# Fitting a minibinder to ribosomal protein bL21

The surface covered by this helical, 89-residue minibinder consists mostly of β-strands, with a stretch of loop nearby. It belongs to large ribosomal subunit protein bL21 from Thermotogae, and it mixes charged side chains with aliphatic and aromatic ones.

Target sequence: MYAIIEASGKQYKVEEGITLFTEKLKDFAEGDQVVFDRVLLLKDDSGVKVGKPYLENVKIVGKVVRHGRGKKIRVVKFRPRKNYHRVKGHKQWFSEVLIEKIEY

Starting binder sequence: SLRRLASAQFDRMVDVFFDNHTPEEQNRMSGILLKTAAMYEAFLNGKTTIKDIEAGRGEAEAFARKDPDAKEVVGEMVRLYNLMIRALQ

The predicted pose of the binder on its target:
Amino acid sequence: MYAIIEASGKQYKVEEGITLFTEKLKDFAEGDQVVFDRVLLLKDDSGVKVGKPYLENVKIVGKVVRHGRGKKIRVVKFRPRKNYHRVKGHKQWFSEVLIEKIEY
Amino acid sequence: SLRRLASAQFDRMVDVFFDNHTPEEQNRMSGILLKTAAMYEAFLNGKTTIKDIEAGRGEAEAFARKDPDAKEVVGEMVRLYNLMIRALQ
């Protein structure tokens, strides 16, 4: 089961138990609950549902783990050149959010 | 039915892509997945054209040209786009 949400003009694929790296959530402190309610798509055992533009009665409940600044480069791949093309220097504030529950 | 996009095999292909890509690449793939599902829904409702479907297929193919790891996921989406085109011809 997963959903696709809209936050800060971007689309994120989320599942229960993953961590999500978003643009900084300015009004939230570490440990705060955050709810994402702009849900564009939900896939579960019954199929795929697409919002128009958002699905009603679907909410993503997360917890802010931390806010940070820096690079989020994936380093463990069988194709190392992708890791090496990721250039430093775009220091962006981000929020790390643990996705606790998809409610629907 | 979105069966091609709902299959466990397709889900595994998507998970492999996400596990091996940056957040920015993940965001772009999420957008392509959404557009493909939305196009198929519009097709089932009689609300799309061959031109729109071809444009959607082209966007997905362009993404895969830049990223060989996306070829499996995009390949399944292209098969769906081609089925839609055949149905409207």
């Amino acid at each position: 089961m997963y959903a696709i949400i809209e936050a800060s003009g971007k689309q994120y694929k989320v599942e229960e138990g993953i961590t999500l790296f978003t643009e900084k959530l300015k009004d939230f402190a570490e440990g705060d609950q955050v709810v994402f309610d702009r849900v564009l798509l939900l896939k579960d055992d019954s199929g795929v549902k697409v919002g128009k533009p958002y699905l009603e009665n679907v909410k993503i409940v997360g917890k802010v783990v931390r806010h940070g600044r820096g690079k989020k480069i994936r380093v463990v791949k069988f194709r190392p050149r992708k890791n090496y093309h990721r250039v430093k220097g775009h220091k962006q504030w981000f929020s790390e959010v643990l996705i606790e529950k998809i409610e629907y | 039915s979105l069966r091609r996009l709902a299959s466990a095999q397709f889900d595994r292909m998507v998970d492999v892509f996400f596990d091996n890509h940056t957040p920015e690449e993940q965001n772009r793939m999420s957008g392509i997945l959404l557009k493909t599902a939305a196009m198929y829904e519009a097709f089932l409702n009689g609300k799309t054209t061959i031109k729109d479907i071809e444009a959607g297929r082209g966007e997905a193919e362009a993404f895969a040209r830049k990223d060989p790891d996306a070829k499996e996921v995009v390949g399944e989406m292209v098969r769906l786009y081609n089925l839609m085109i055949r149905a409207l011809q």

Every structure and binding effect described here is computed, and none is measured. Each candidate carries substitutions in the binder and is compared with the working design, the best sequence so far.

## R3Y and A6V

In helix 1, R3 has no lasting partner, while A6 makes a backbone hydrogen bond with target K43. What comes of placing tyrosine and valine here?

The candidate underperforms in silico and is set aside. It cannot be placed reliably on the target. Valine's β-branch may strain the helix, but the two substitutions cannot be judged separately.

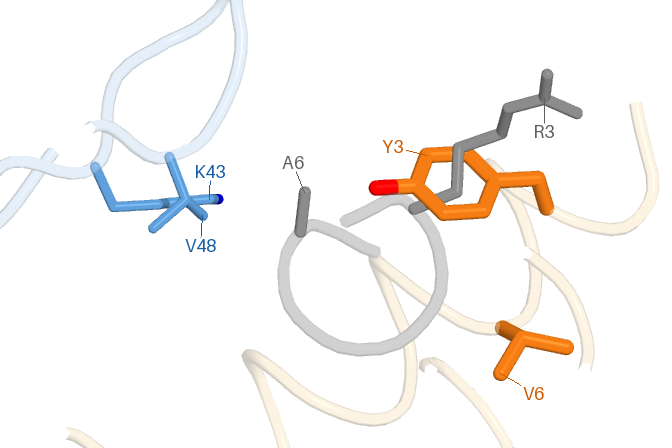
R3Y and A6V laid onto the earlier pose, with old side chains gray, new ones orange, and target K43 and V48 blue. Only one of the repeated predictions is pictured each time, with dashes for its possible hydrogen bonds; the discussion ignores those that don't recur across predictions.

## A6Q and E24Q

Suppose glutamine replaces both A6, with its backbone bond to target K43, and E24, which has no regular contact from helix 2. Does the interface gain?

Binding is predicted to be worse, so the starting sequence stays. No dependable arrangement emerges, leaving the cause unclear.

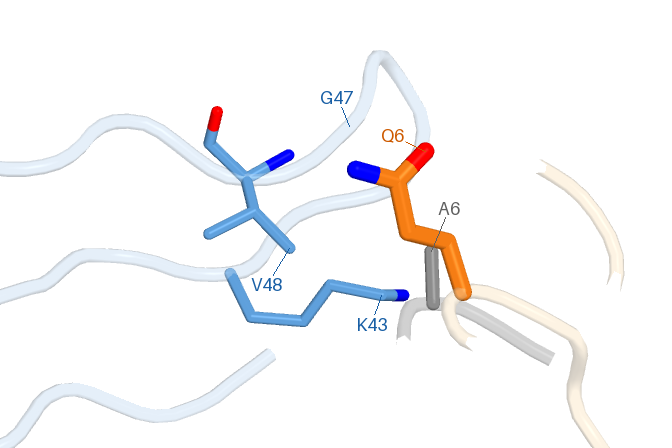
A6Q beside target K43, G47 and V48.

## N27T and D69Y

N27 in helix 2 rests against target K10 and Y12 and hydrogen-bonds to the backbone of target Q11. D69 in helix 4 forms a salt bridge with target R79. Can threonine and tyrosine take over?

The pair is predicted to be harmful and is dropped. The binder's placement becomes uncertain, and disturbing either polar link could be responsible.

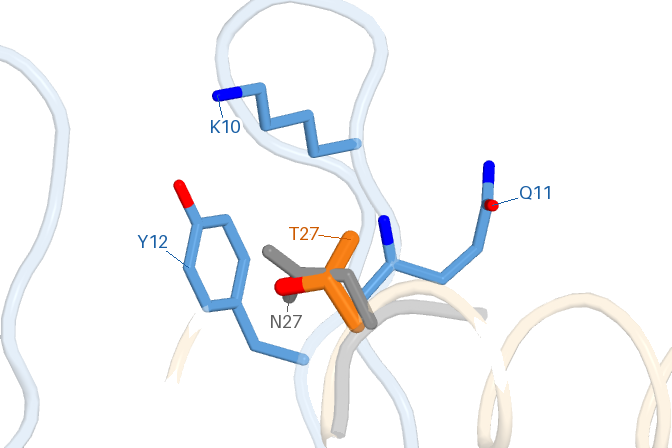
N27T on the earlier pose, with target K10, Q11 and Y12.

## L34F and K66R

L34 in helix 2 lies against target L40 and L41, whereas K66 in helix 3 has no settled partner. How do phenylalanine and arginine fare?

This candidate far outperforms the start in silico and becomes the working design. The binder shifts: F34 meets target L40, V50 and P53, and binder L33 reaches target I4, although binder K47 approaches the like-charged target K52. R66 finds no consistent contact. Fuller coverage of the hydrophobic patch is a plausible explanation, though neither substitution is tested alone.

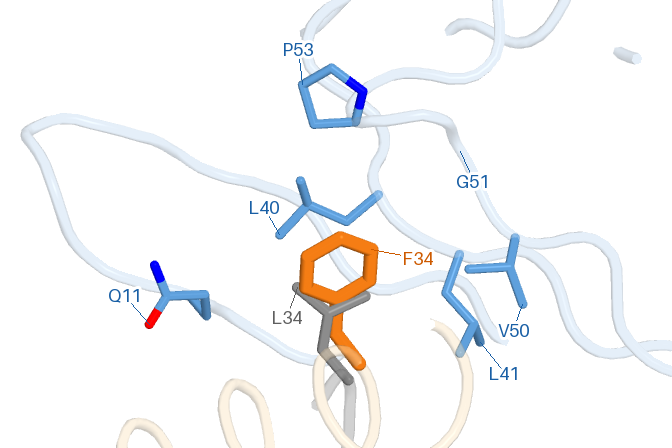
L34F among target L40, L41, V50 and P53.

## D11M

D11 in helix 1 forms a salt bridge with target K43. What if uncharged methionine sits there instead?

Predicted binding is much worse, and D11 stays. The complex has no trustworthy geometry, suggesting that the charge pair helps position helix 1.

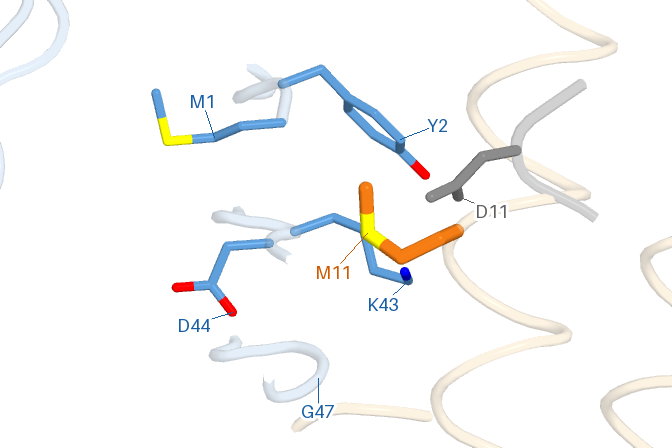
D11M on the earlier pose, near target Y2, K43 and D44.

## T22S

T22, in the loop after helix 1, just brushes target V75. Does removing its methyl group to give serine matter?

It does: the candidate underperforms in silico, and threonine is retained. S22 holds no regular contact. Binder A6 regains its backbone bond to target K43, while binder L33 leaves target I4 and binder K47 parts from target K52. The cost may lie in this wider rearrangement.

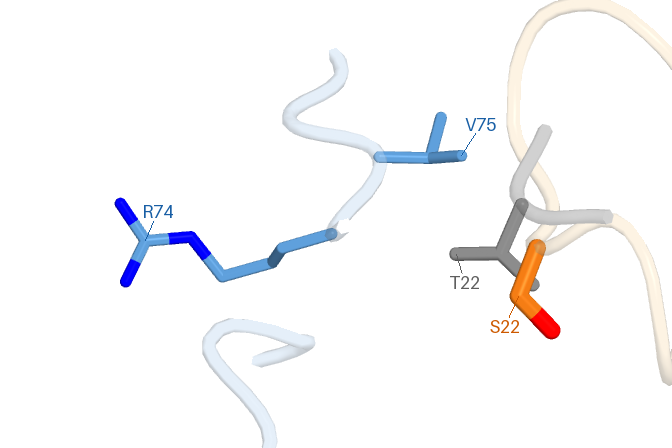
T22S near target R74 and V75.

## N27E

In the working design, N27 leans on target Y12. How would the longer, negatively charged glutamate do?

It is predicted to be very harmful and is not kept. With no reliable complex to inspect, we can only suspect that an acid suits this spot poorly, despite target K10 nearby.

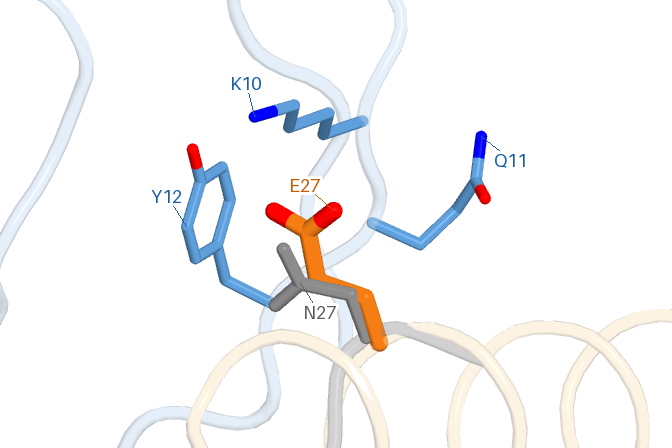
N27E on the earlier pose, beside target K10, Q11 and Y12.

## F34W

Binder F34 covers target L40, V50 and P53. What happens with tryptophan's larger ring system?

The candidate underperforms by a wide margin in silico, so F34 remains. No convincing binding mode appears. The indole may be too bulky, or awkwardly shaped, for a patch that accommodates phenylalanine.

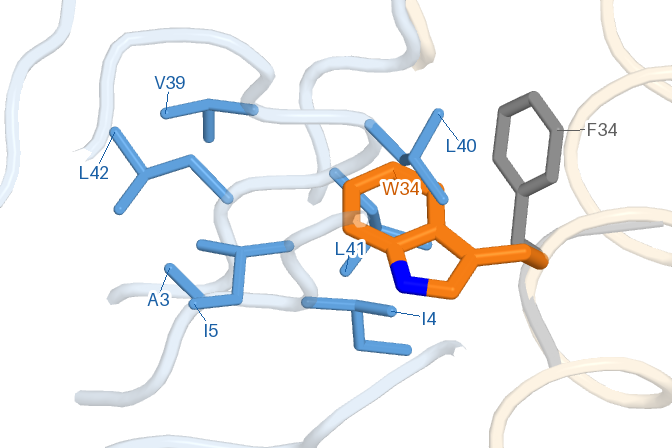
F34W on the earlier pose, with target I4, L40 and L41.

## P23K and G31H

In helix 2, P23 grazes target I73 and G31 grazes target Q11. What do lysine and histidine make of these light contacts?

Together they are predicted to bind far worse, and both are discarded. The binder's position is unresolved. Histidine could crowd a close approach, or losing proline could alter the start of the helix.

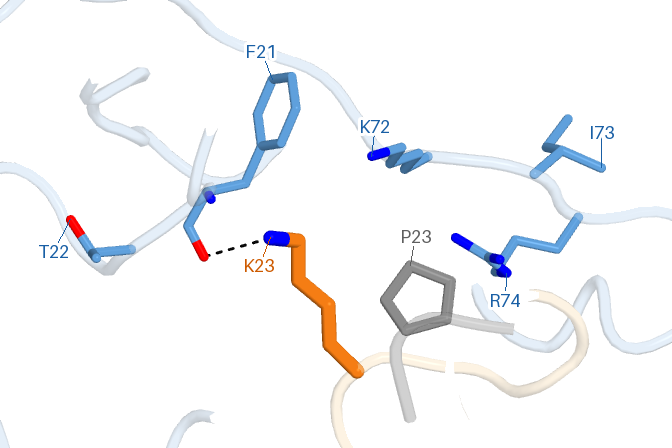
P23K near target K72, I73 and R74.

## S30N and L33R

S30 in helix 2 sits against target Q11 and Y12 and hydrogen-bonds to the backbone of target K13. One turn along, L33 touches target I4. Will asparagine and arginine suit these sites?

The working design stands, as this pair is predicted to be strongly harmful. No clear docking results. A charge beside isoleucine or a disrupted hydrogen bond might each explain it.

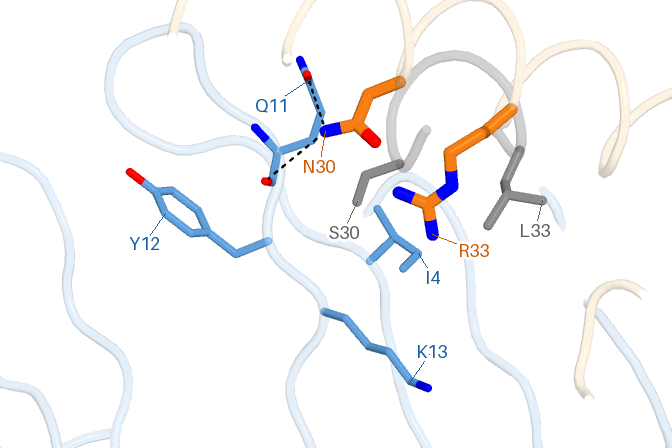
S30N and L33R with target I4, Q11, Y12 and K13.

## P23D

Now binder P23, with its faint contact to target I73, changes alone. Is aspartate, often comfortable at the start of a helix, an improvement?

Modelled binding is far worse, and proline stays. The candidate lacks a credible placement. So slight a contact hardly explains this, which hints that proline's backbone rigidity matters.

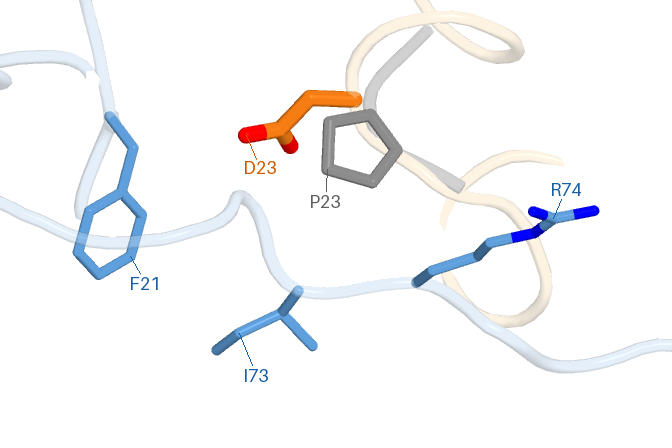
P23D on the earlier pose, near target F21, I73 and R74.

## N27D and F34V

Binder N27 contacts target Y12, and binder F34 spans target L40, V50 and P53. Where does pairing aspartate with valine lead?

The candidate underperforms severely in silico and is rejected. Its orientation on the target is doubtful. Valine may underfill the patch, and aspartate repeats the charge of N27E, so either could contribute.

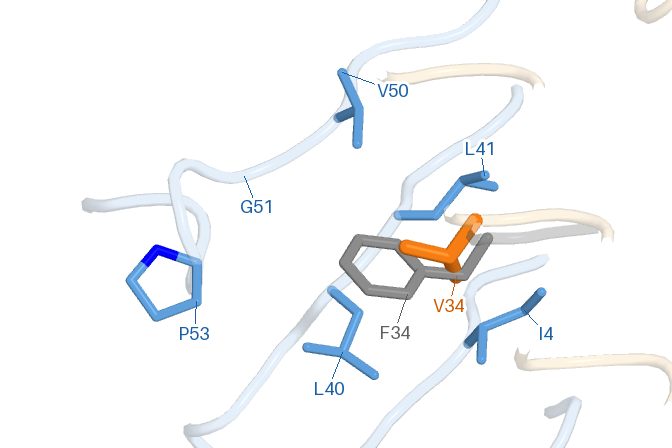
F34V among target L40, L41, V50 and P53.

## D15N

D15 in helix 1 makes a salt bridge with target K13 but also sits near the negative target E15. Which way does neutral asparagine tip the balance?

Toward worse predicted binding, so D15 is retained. N15 still hydrogen-bonds to target K13. The lost ionic attraction apparently outweighs the repulsion removed.

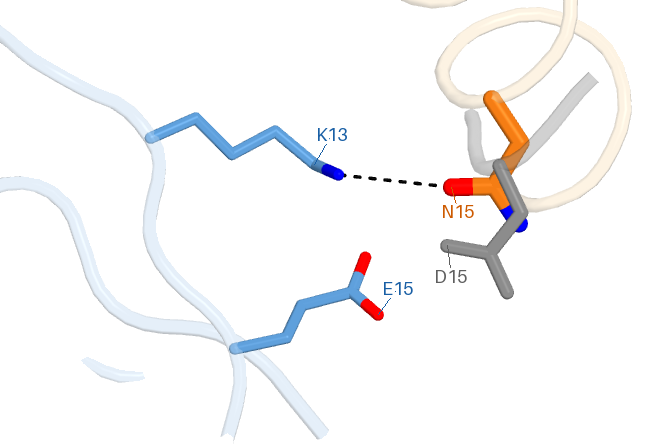
D15N with target K13 and E15.

## S7T

S7 in helix 1 has no persistent target contact. What difference does threonine's extra methyl group make?

A large one: it is predicted to be very harmful, and serine stays. No well-defined complex forms in the model. The contacts offer no explanation, though β-branching may disturb the helix.

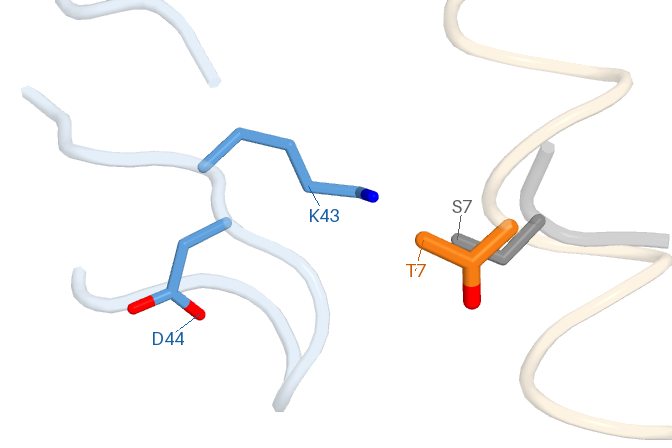
S7T on the earlier pose, near target K43 and D44.

## N27Y

Binder N27 still lies against target Y12. What does an aromatic tyrosine do in its place?

It greatly outperforms asparagine in silico and enters the working design. Yet Y27 has no stable target contact. The binder moves, bringing its F10 onto target L41, K43 and V48 and taking its D15 away from target E15. Binder V14 and S30 give up packing against target K13 and Q11, respectively. The benefit seems indirect, arising from how the whole binder sits.

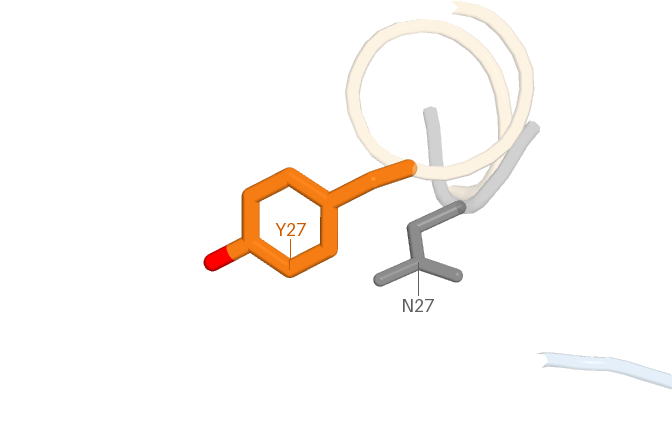
N27Y with the old binder laid onto the new pose, and no target residue close enough to draw.

## T22D and D69Y

The binder's T22 now rests on target V75, and its D69 no longer has a regular partner. How does the design respond to aspartate and tyrosine?

The pair is predicted to be harmless but brings no clear gain, and is not adopted. D22 loses the loop contact, while Y69 lies against target R79 and hydrogen-bonds to it. These effects may cancel, or both may be small.

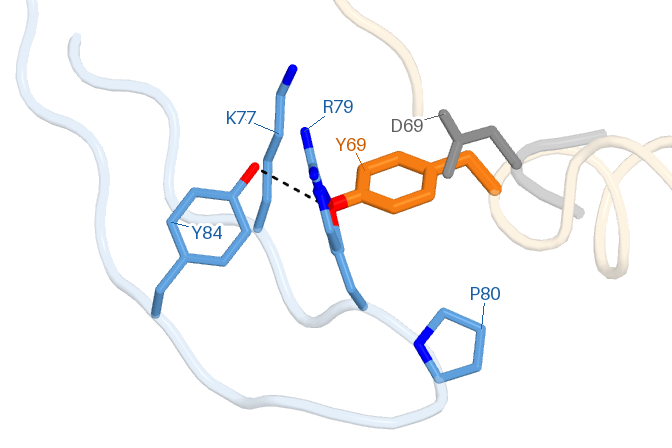
D69Y near target K77, R79, P80 and Y84.

## F10E and Y40W

F10 in helix 1 nestles among target L41, K43 and V48, and Y40 in helix 2 also touches target V48. What follows from glutamate and tryptophan here?

The candidate is predicted to bind much worse and is not carried forward. E10 forms a salt bridge with target K43 and a hydrogen bond with target Y2, and W40 still touches target V48. Binder S7 and E41 gain hydrogen bonds involving backbone, but binder D11 loses target Y2 and binder E41 stops packing against target V50. The new polar links probably cannot repay the lost hydrophobic packing, although tryptophan may share the blame.

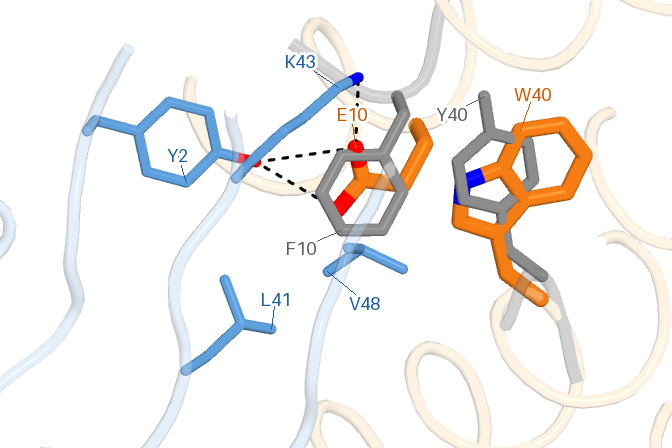
F10E and Y40W with target Y2, L41, K43 and V48.

## The resulting design and what bL21 asks of it

The best design carries L34F, K66R and N27Y. It is predicted to bind far better than the start, and its interface is modelled with confidence.

Final binder sequence: SLRRLASAQFDRMVDVFFDNHTPEEQYRMSGILFKTAAMYEAFLNGKTTIKDIEAGRGEAEAFARRDPDAKEVVGEMVRLYNLMIRALQ

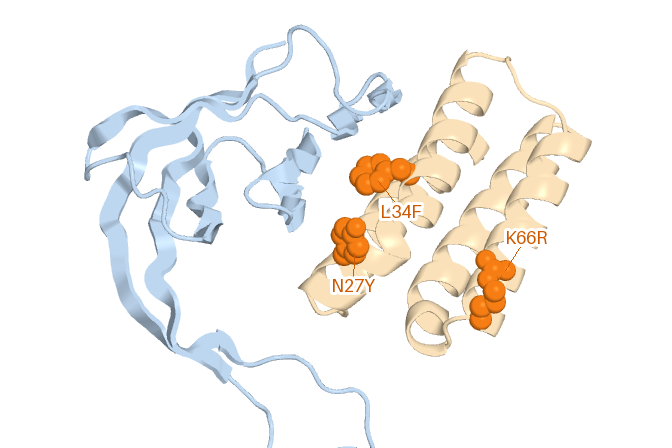
The final complex, with the target pale blue, the binder pale orange, and the N27Y, L34F and K66R side chains as orange spheres.

The predictions favor a binder that lays phenylalanines across the target's strands: F10 on target L41, K43 and V48, F18 on target I4 and Q11 through K13, and F34, in its final placement, on target I4, L40 and L41. Binder Y40, E41 and L44 extend the coverage along target G47 through V50.

Around this core, they favor acids facing lysines, with binder D11 paired to target K43 and binder D15 to target K13. They also prefer serine at binder position 7, threonine at 22 and proline at 23, which finally meet target K43, V75 and K10, respectively. Tyrosine is favored at 27 despite having no steady partner.

The predictions argue against neutralizing either aspartate, enlarging binder F34 to tryptophan, adding a β-branch at 7, or placing an acid at 23 or 27. Paired substitutions also caution, less firmly, against shrinking F34 or putting a charge at binder position 10 or 33.